# Side-chain replacements in a nanobody against a Pseudomonas DUF551 protein

The target is a DUF551 domain-containing protein from Pseudomonas.

Target sequence: MSGWIDCLKLMPEVNLNAPKYAQRVRVIAGNSRYVGELEYGTNAYAGRADLHWQQSNGRESVWTPTHWQPLPECPR

Starting nanobody, numbered sequentially like the target: EVQLVESGGGQVETGGSLRLSCQASGSLDSFPNMAWFRQRPGKEREFVATIRIIDGKTTYGSSVKGRFTISRDNAKSTVYLQMNSLKPEDTAVYYCYAQRPWGNSWGQGTQVTVSS

Here is the predicted structure of the unmutated complex.
Amino acid sequence: MSGWIDCLKLMPEVNLNAPKYAQRVRVIAGNSRYVGELEYGTNAYAGRADLHWQQSNGRESVWTPTHWQPLPECPR
Amino acid sequence: EVQLVESGGGQVETGGSLRLSCQASGSLDSFPNMAWFRQRPGKEREFVATIRIIDGKTTYGSSVKGRFTISRDNAKSTVYLQMNSLKPEDTAVYYCYAQRPWGNSWGQGTQVTVSS
Repeated sequence: MSGWIDCLKLMPEVNLNAPKYAQRVRVIAGNSRYVGELEYGTNAYAGRADLHWQQSNGRESVWTPTHWQPLPECPR
Repeated sequence: EVQLVESGGGQVETGGSLRLSCQASGSLDSFPNMAWFRQRPGKEREFVATIRIIDGKTTYGSSVKGRFTISRDNAKSTVYLQMNSLKPEDTAVYYCYAQRPWGNSWGQGTQVTVSS
């Protein structure tokens, strides 16, 4: 699995010292059925201090990643 | 499924020290991160310290950096929070937190009270 990071080994790093409404990181997430962009972090708008997987709109993810990788750099 | 049991809370004078412990019901290697959060009176739960289990990397909240130290003992499945130079503002319920890929666990909390 080229470029995939196993969630059992390492989760995406979230800056918990960032403002409480900005404690998320966007990544490419995947499992055996799905691949897509998800956010990992807290959600102060929802009263969630725990780290969890979210869609871009802040709703909790309906699927659970087993792996992730950083977003690629923008094209030049 | 994971049980976290905090201990070591209590009352201490300003400038004092206290050490919190959090024993997990399974191996620490099961968790990418372990952490401490706290809830001060009338405030929302806030980040205190985290330790990444695979390599021991630590991160601290700005209000406690330099005074608090998170550490672990894998053989005892235990994470610690050494709290030095305590201030009344550190009065809170302290929660142990275990990160897992498909779900997170919180301890029940332990009260720390810092008197002036």

Every structure and effect below comes from computational prediction, and none has been measured.

## Ser30Glu/Ile53Lys

What Ser30Glu/Ile53Lys does to predicted binding is improve it. In the binder's CDR2, Ile53 has no steady contact, whereas Lys53 hydrogen-bonds to the backbone of target Leu8, which an aliphatic side chain cannot do. Position 30 in CDR1 stays clear of the target either way. Lysine is the likelier contributor, though neither replacement is tested alone. Both enter the baseline.

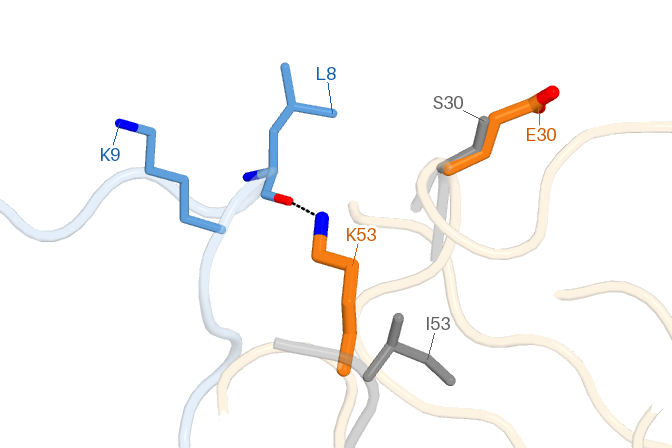
Ser30Glu/Ile53Lys near target Leu8 and Lys9, with old side chains gray, new ones orange and target residues blue. Throughout, dashed lines are the polar contacts of just the one model drawn; the discussion ignores those that don't recur across predictions.

## Pro32Lys/Arg52Tyr

Pro32Lys/Arg52Tyr gives a large predicted loss of affinity. In the baseline, CDR1's Pro32 rests on target Leu8 and Met11, while CDR2's Arg52 lies against target Leu10 and pairs with Glu13. The variant cannot be placed reliably. Putting a charge on a hydrophobic patch and removing a salt bridge are both plausible causes.

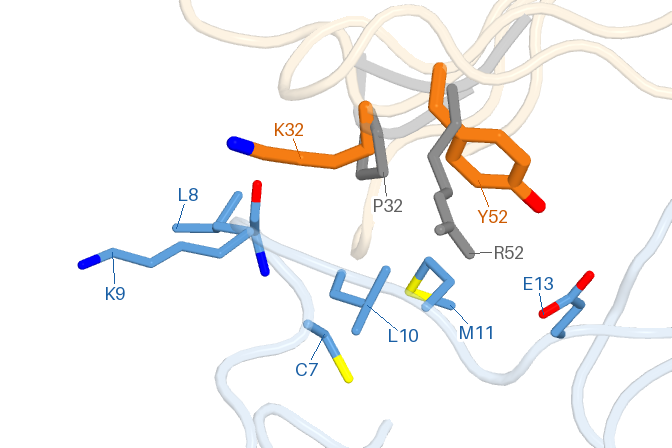
Pro32Lys/Arg52Tyr laid onto the baseline pose, beside target Leu8, Leu10, Met11 and Glu13.

## Pro32Thr/Ile54Phe

With Pro32Thr/Ile54Phe, the binder is expected to hold the target much less strongly. Again, no trustworthy pose emerges. Threonine gives up the rigid ring that meets target Leu8 and Met11, and phenylalanine adds bulk where CDR2's Ile54 only grazes target Lys9 and Leu10. Both designs that lose the pose replace Pro32, which makes it a suspect.

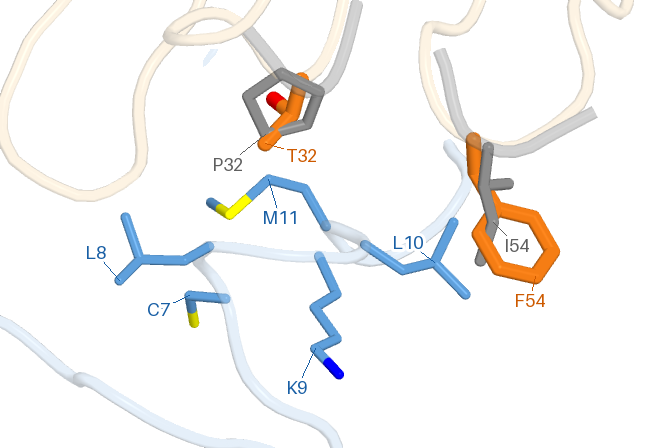
Pro32Thr/Ile54Phe beside target Leu8, Lys9, Leu10 and Met11.

## Trp102Ser

Trp102Ser is predicted to bind about on par with the baseline. Trp102 in CDR3 leans on target Leu8, while serine merely brushes target Thr64. Losing so large a ring with so little effect suggests that its contact contributes little. The baseline keeps tryptophan.

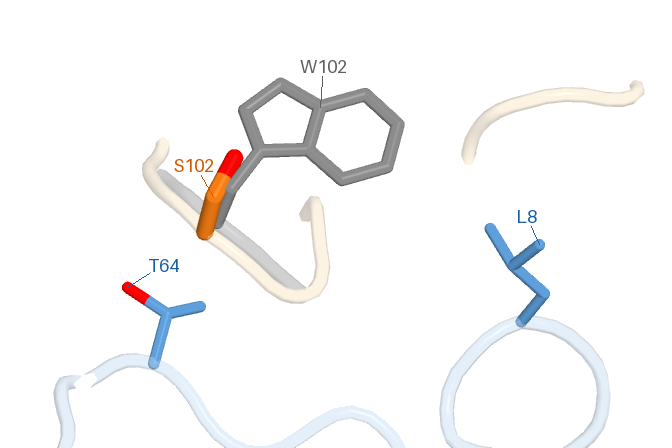
Trp102Ser with target Leu8 and Thr64.

## Thr50Leu/Gln99Asn

Per the model, Thr50Leu/Gln99Asn probably enhances recognition of the target. Binder position 50 in CDR2 only skims target Leu16, before and after. In CDR3, the shorter Asn99 keeps glutamine's hydrogen bond to target Tyr40 but leaves Met11.

Elsewhere, binder Ile54 settles against target Leu10, and binder Asn104 gains a hydrogen bond to target Asp50. The benefit may therefore come from how the surrounding loops sit. Both replacements carry forward.

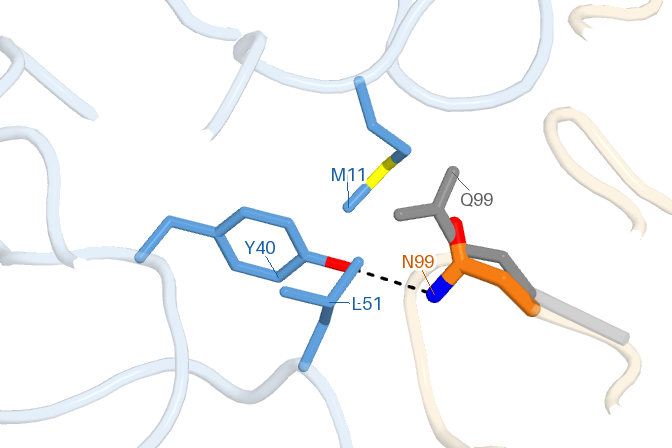
Gln99Asn among target Met11, Tyr40 and Leu51.

## Leu50Ala/Tyr97Trp

The predicted effect of Leu50Ala/Tyr97Trp is to reduce binding. Alanine loses the faint touch on target Leu16. At the base of CDR3, Tyr97 lies against target Asp50 and hydrogen-bonds to the Leu51 backbone; Trp97 covers both residues and hydrogen-bonds to Asp50 instead.

Binder Phe37 also reaches Asp50, but binder Pro101 loses target Met11 and a backbone hydrogen bond to target Trp53. These mixed changes do not show which replacement is responsible.

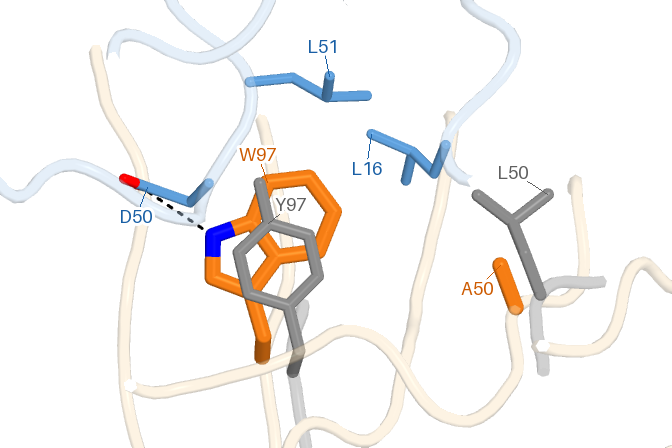
Leu50Ala/Tyr97Trp with target Leu16, Asp50 and Leu51.

## Asn99Val/Pro101Ile

Predicted affinity drops sharply with Asn99Val/Pro101Ile. Valine reaches target Met11 but cannot hydrogen-bond to Tyr40. Ile101 keeps the CDR3 proline's contacts with target Cys7 and Leu8, while losing Met11 and the Trp53 backbone bond.

Binder Trp102 shifts from target Leu8 to Thr64 and Thr66, and the Ile54 and Asn104 contacts gained earlier disappear. New packing, including binder Tyr97 on target Leu51, apparently cannot compensate.

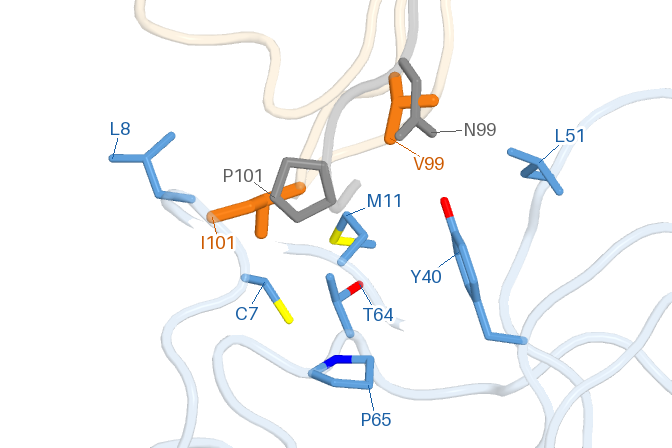
Asn99Val/Pro101Ile near target Cys7, Leu8, Met11 and Tyr40.

## Arg52Lys/Asn104Ile

Edited by Arg52Lys/Asn104Ile, the binder is expected to bind far more weakly. Lys52 retains the salt bridge to target Glu13 but no longer lies against Leu10, and binder Lys57 loses its own bridge to Glu13. In CDR3, Ile104 still touches target Asp50 but cannot reproduce asparagine's hydrogen bonds to Asp50 and the Leu51 backbone. Either set of losses could matter.

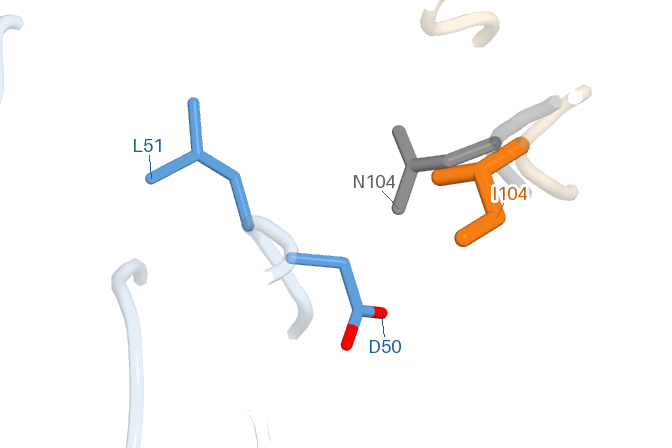
Asn104Ile beside target Asp50 and Leu51.

## Tyr97Asn/Asn104Glu

Tyr97Asn/Asn104Glu is likely much looser than the baseline in the prediction. The small Asn97 loses tyrosine's hold on target Asp50 and Leu51. Glu104 gives up the asparagine's hydrogen bonds and brings a negative charge close to Asp50, which is probably repulsive. Binder Pro101 also slips off target Met11.

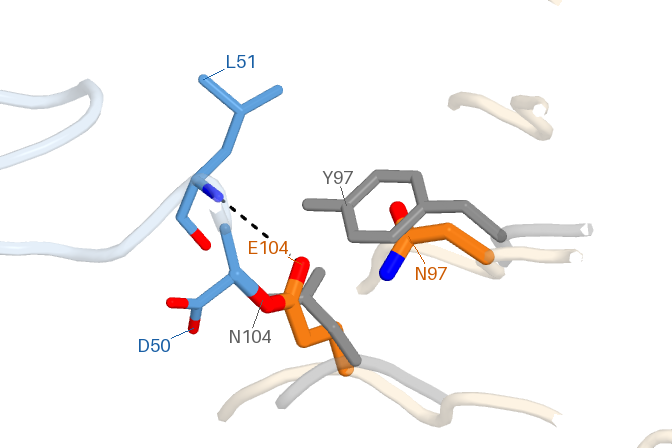
Tyr97Asn/Asn104Glu facing target Asp50 and Leu51.

## Ile54Leu/Pro101Lys

According to the model, Ile54Leu/Pro101Lys severely impairs recognition. Leu54 keeps target Leu10 but loses Lys9. Lys101 forms a salt bridge with target Asp6 and touches Cys7, Leu8 and Thr66, yet gives up Met11 and the Trp53 backbone bond. Binder Trp102 moves from target Leu8 to Thr66. The new charge pair may be poor payment for proline's shape.

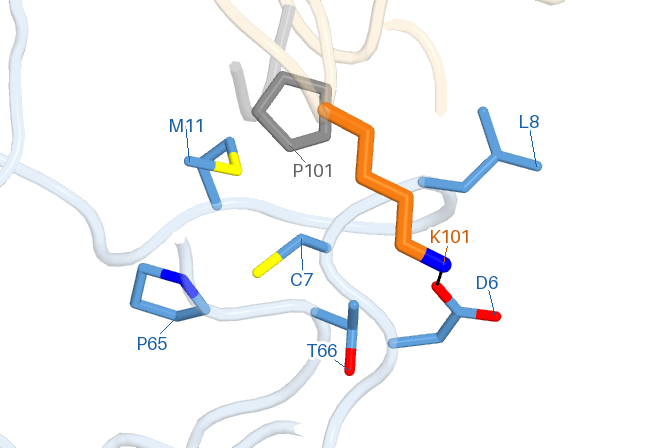
Pro101Lys with target Asp6, Cys7, Leu8, Met11 and Thr66.

## Asn99Gln

What Asn99Gln does to predicted binding is reduce it. The restored glutamine still hydrogen-bonds to target Tyr40 and adds packing against Tyr40 and Met11, but binder Asn104 loses its bond to target Asp50. This reversion isolates a preference for asparagine in this background. The shorter amide may let CDR3 sit better, even though it touches less.

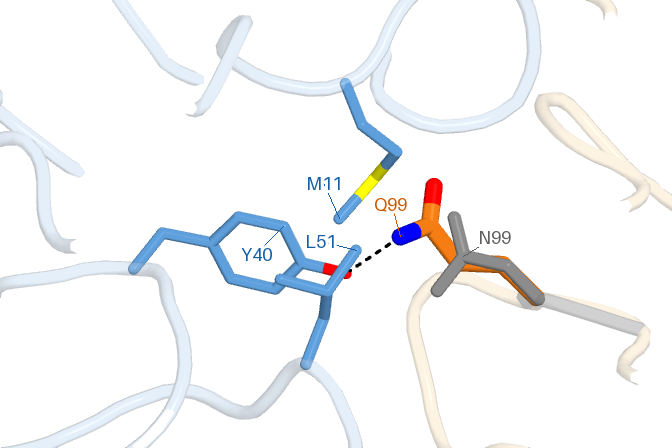
Asn99Gln among target Met11, Tyr40 and Leu51.

## Asn99Gln/Pro101Val

Asn99Gln/Pro101Val brings a steep predicted loss of affinity. Gln99 keeps the bond to target Tyr40. Val101 holds target Cys7 and Leu8 but loses Met11 and the Trp53 backbone bond, while binder Ile54 and Trp102 leave target Leu10 and Leu8, respectively. The drop exceeds that of Asn99Gln alone, so valine seems a poor substitute for proline despite its similar size.

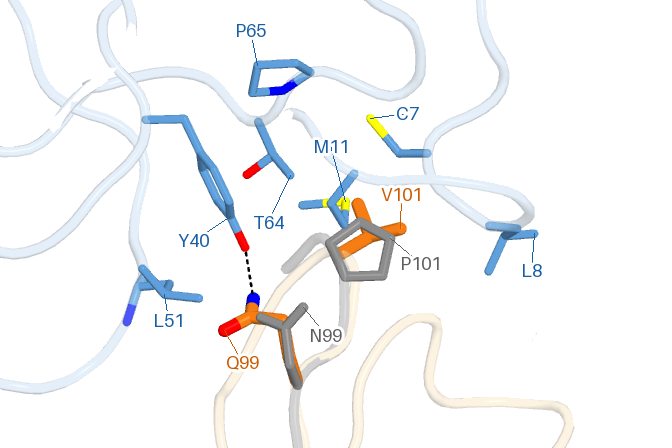
Asn99Gln/Pro101Val near target Cys7, Leu8, Met11 and Tyr40.

## Asn33Ile/Pro101Met

If the binder carries Asn33Ile/Pro101Met, the model expects much weaker binding. Position 33 in CDR1 stays marginal, with isoleucine brushing target Leu51 as well as Met11. Met101 touches target Cys7, Leu8 and Thr66, without proline's Met11 contact or Trp53 backbone bond. Hydrophobicity alone seems insufficient here, although Ile33 may share the blame.

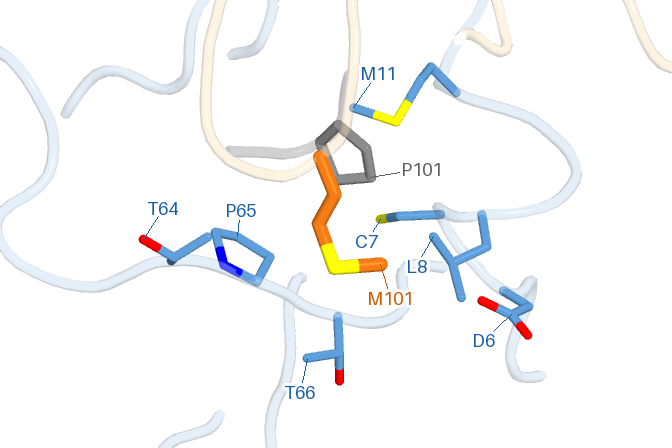
Pro101Met beside target Cys7, Leu8, Met11 and Thr66.

## Tyr97Trp

Tyr97Trp is predicted to be tighter than the baseline. The indole trades tyrosine's bond to the target Leu51 backbone for one to Asp50 and lies across both residues. Binder Phe37 joins in against Asp50. This broader coverage seems to outweigh binder Pro101's loss of target Met11 and the Trp53 bond, so Trp97 enters the baseline.

The same changes appear in Leu50Ala/Tyr97Trp, which points to alanine as the liability there. Binder Leu50 hardly meets the target, so it may instead support the binder's own loops.

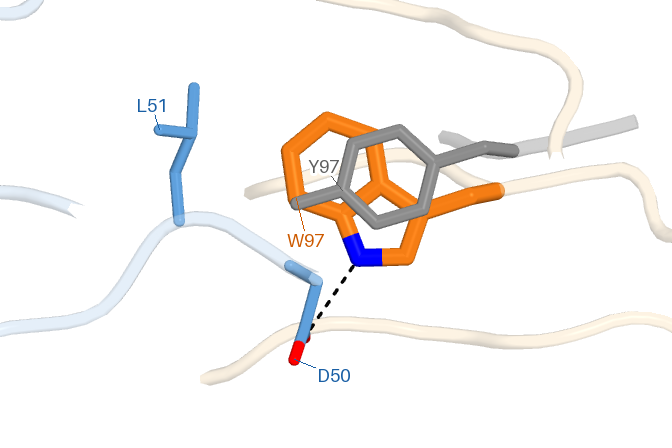
Tyr97Trp against target Asp50 and Leu51.

## Asn99Arg/Trp102Phe

Per the model, Asn99Arg/Trp102Phe probably damages recognition badly. The baseline has Asn99 bonded to target Tyr40 and Trp102 on target Leu8, but the variant has no dependable pose. Since serine was tolerated at 102 in an earlier baseline, the long, charged arginine is the stronger suspect, in a spot where even glutamine is disfavored.

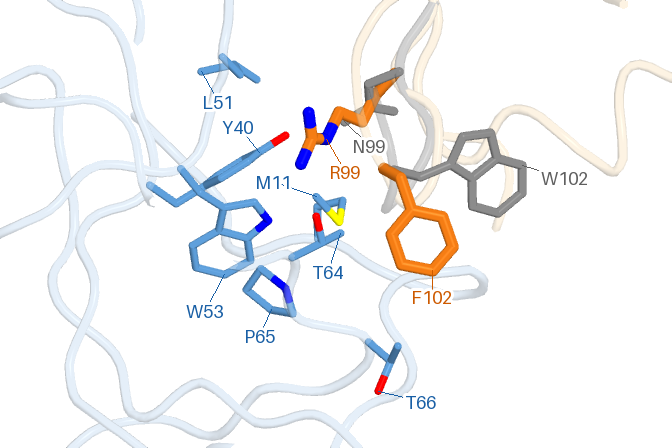
Asn99Arg/Trp102Phe laid onto the baseline pose, near target Met11, Tyr40, Leu51 and Thr64.

## Leu50Phe/Lys57Arg

The computed effect of Leu50Phe/Lys57Arg is to reduce binding greatly. The binder adopts a different pose. Phe50 meets target Leu10 and Trp68, whereas leucine skims Leu16 and Leu51. In CDR2, Arg57 lies on target Leu10 in place of lysine's salt bridge to Glu13. Extra bulk may disrupt the original fit, but neither replacement is isolated.

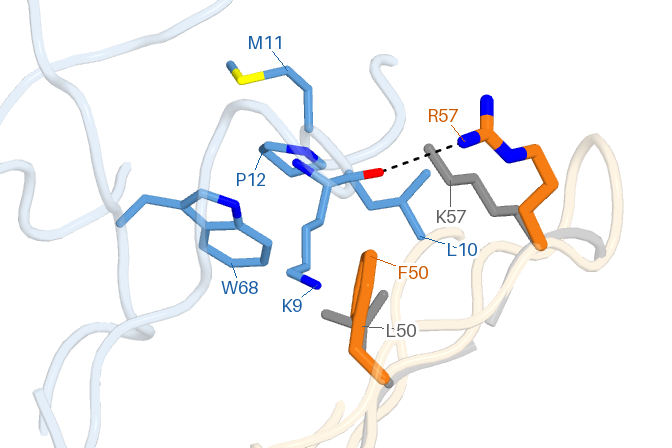
Leu50Phe/Lys57Arg with the old binder laid onto the new pose, near target Leu10 and Trp68.

## Pro32Phe/Trp102Tyr

Pro32Phe/Trp102Tyr leads to a large predicted affinity loss. Phe32 keeps target Leu8 and Met11 and adds Cys7, while Tyr102 sits on target Thr64 and Thr66 instead of Leu8. Binder Lys53 loses its bond to the Leu8 backbone. The larger ring at 32 may unsettle this loop contact, consistent with a preference for compact proline.

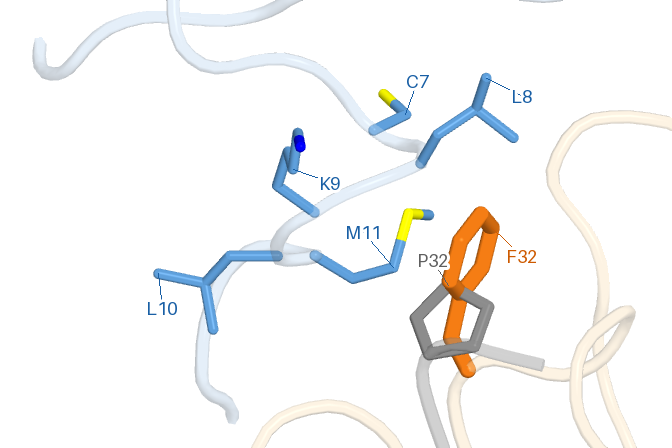
Pro32Phe beside target Cys7, Leu8 and Met11.

## Ile54Leu/Pro101Asp

With Ile54Leu/Pro101Asp, the binder is expected to bind less strongly. Leu54 again keeps target Leu10 and loses Lys9. Asp101 retains target Leu8 but loses Cys7, and its carboxylate is probably ill suited to this nonpolar patch. The penalty is milder than with Ile54Leu/Pro101Lys, although the baselines differ.

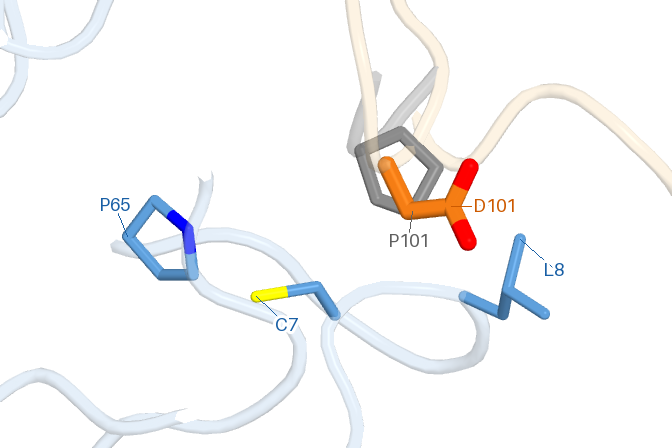
Pro101Asp near target Cys7, Leu8 and Pro65.

## The best design and what the target favors

The best design carries Ser30Glu/Thr50Leu/Ile53Lys/Tyr97Trp/Gln99Asn. It is predicted to bind far better than the start, with a confidently modelled interface.

Final sequence: EVQLVESGGGQVETGGSLRLSCQASGSLDEFPNMAWFRQRPGKEREFVALIRKIDGKTTYGSSVKGRFTISRDNAKSTVYLQMNSLKPEDTAVYYCWANRPWGNSWGQGTQVTVSS

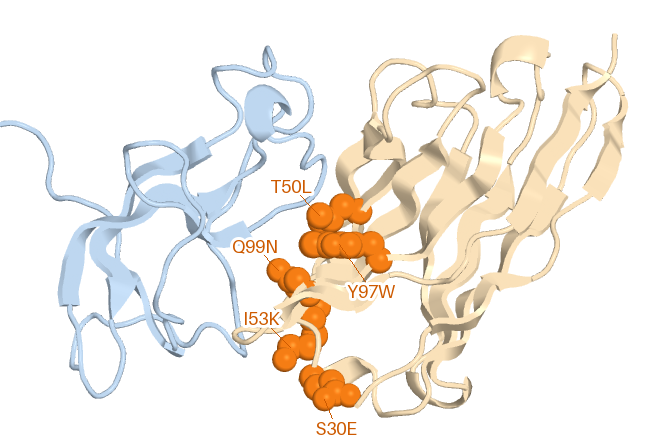
The final complex, with the target pale blue, the binder pale orange and side chains that differ from the start as orange spheres.

Along the target's Cys7 to Met11 stretch, the predictions favor compact, nonpolar side chains: binder Pro32, Pro101 and Ile54. Every design replacing either proline fares worse, although each also carries another replacement. Binder Lys53 supplies a donor for the Leu8 backbone, while the large ring at 102 appears dispensable.

Target Glu13 is best met by positive charge from binder Arg52 and Lys57, with the arginine also covering Leu10. Nearby, framework Phe47 rests on target Leu16, and binder Tyr60 and Ser62 make backbone hydrogen bonds with target Asn17. Those framework contacts are untested.

Around target Asp50 and Leu51, the predictions favor aromatic coverage and neutral hydrogen-bond donors: binder Trp97 and Asn104, flanked by Phe37 and Trp106. Target Tyr40 prefers the short amide of binder Asn99, and leucine is the best-supported choice at binder position 50.

The predictions argue against replacing the prolines, lengthening residue 99, shrinking residue 50 to alanine or placing an acid beside target Asp50. They also caution against trusting an added contact when neighboring residues lose theirs.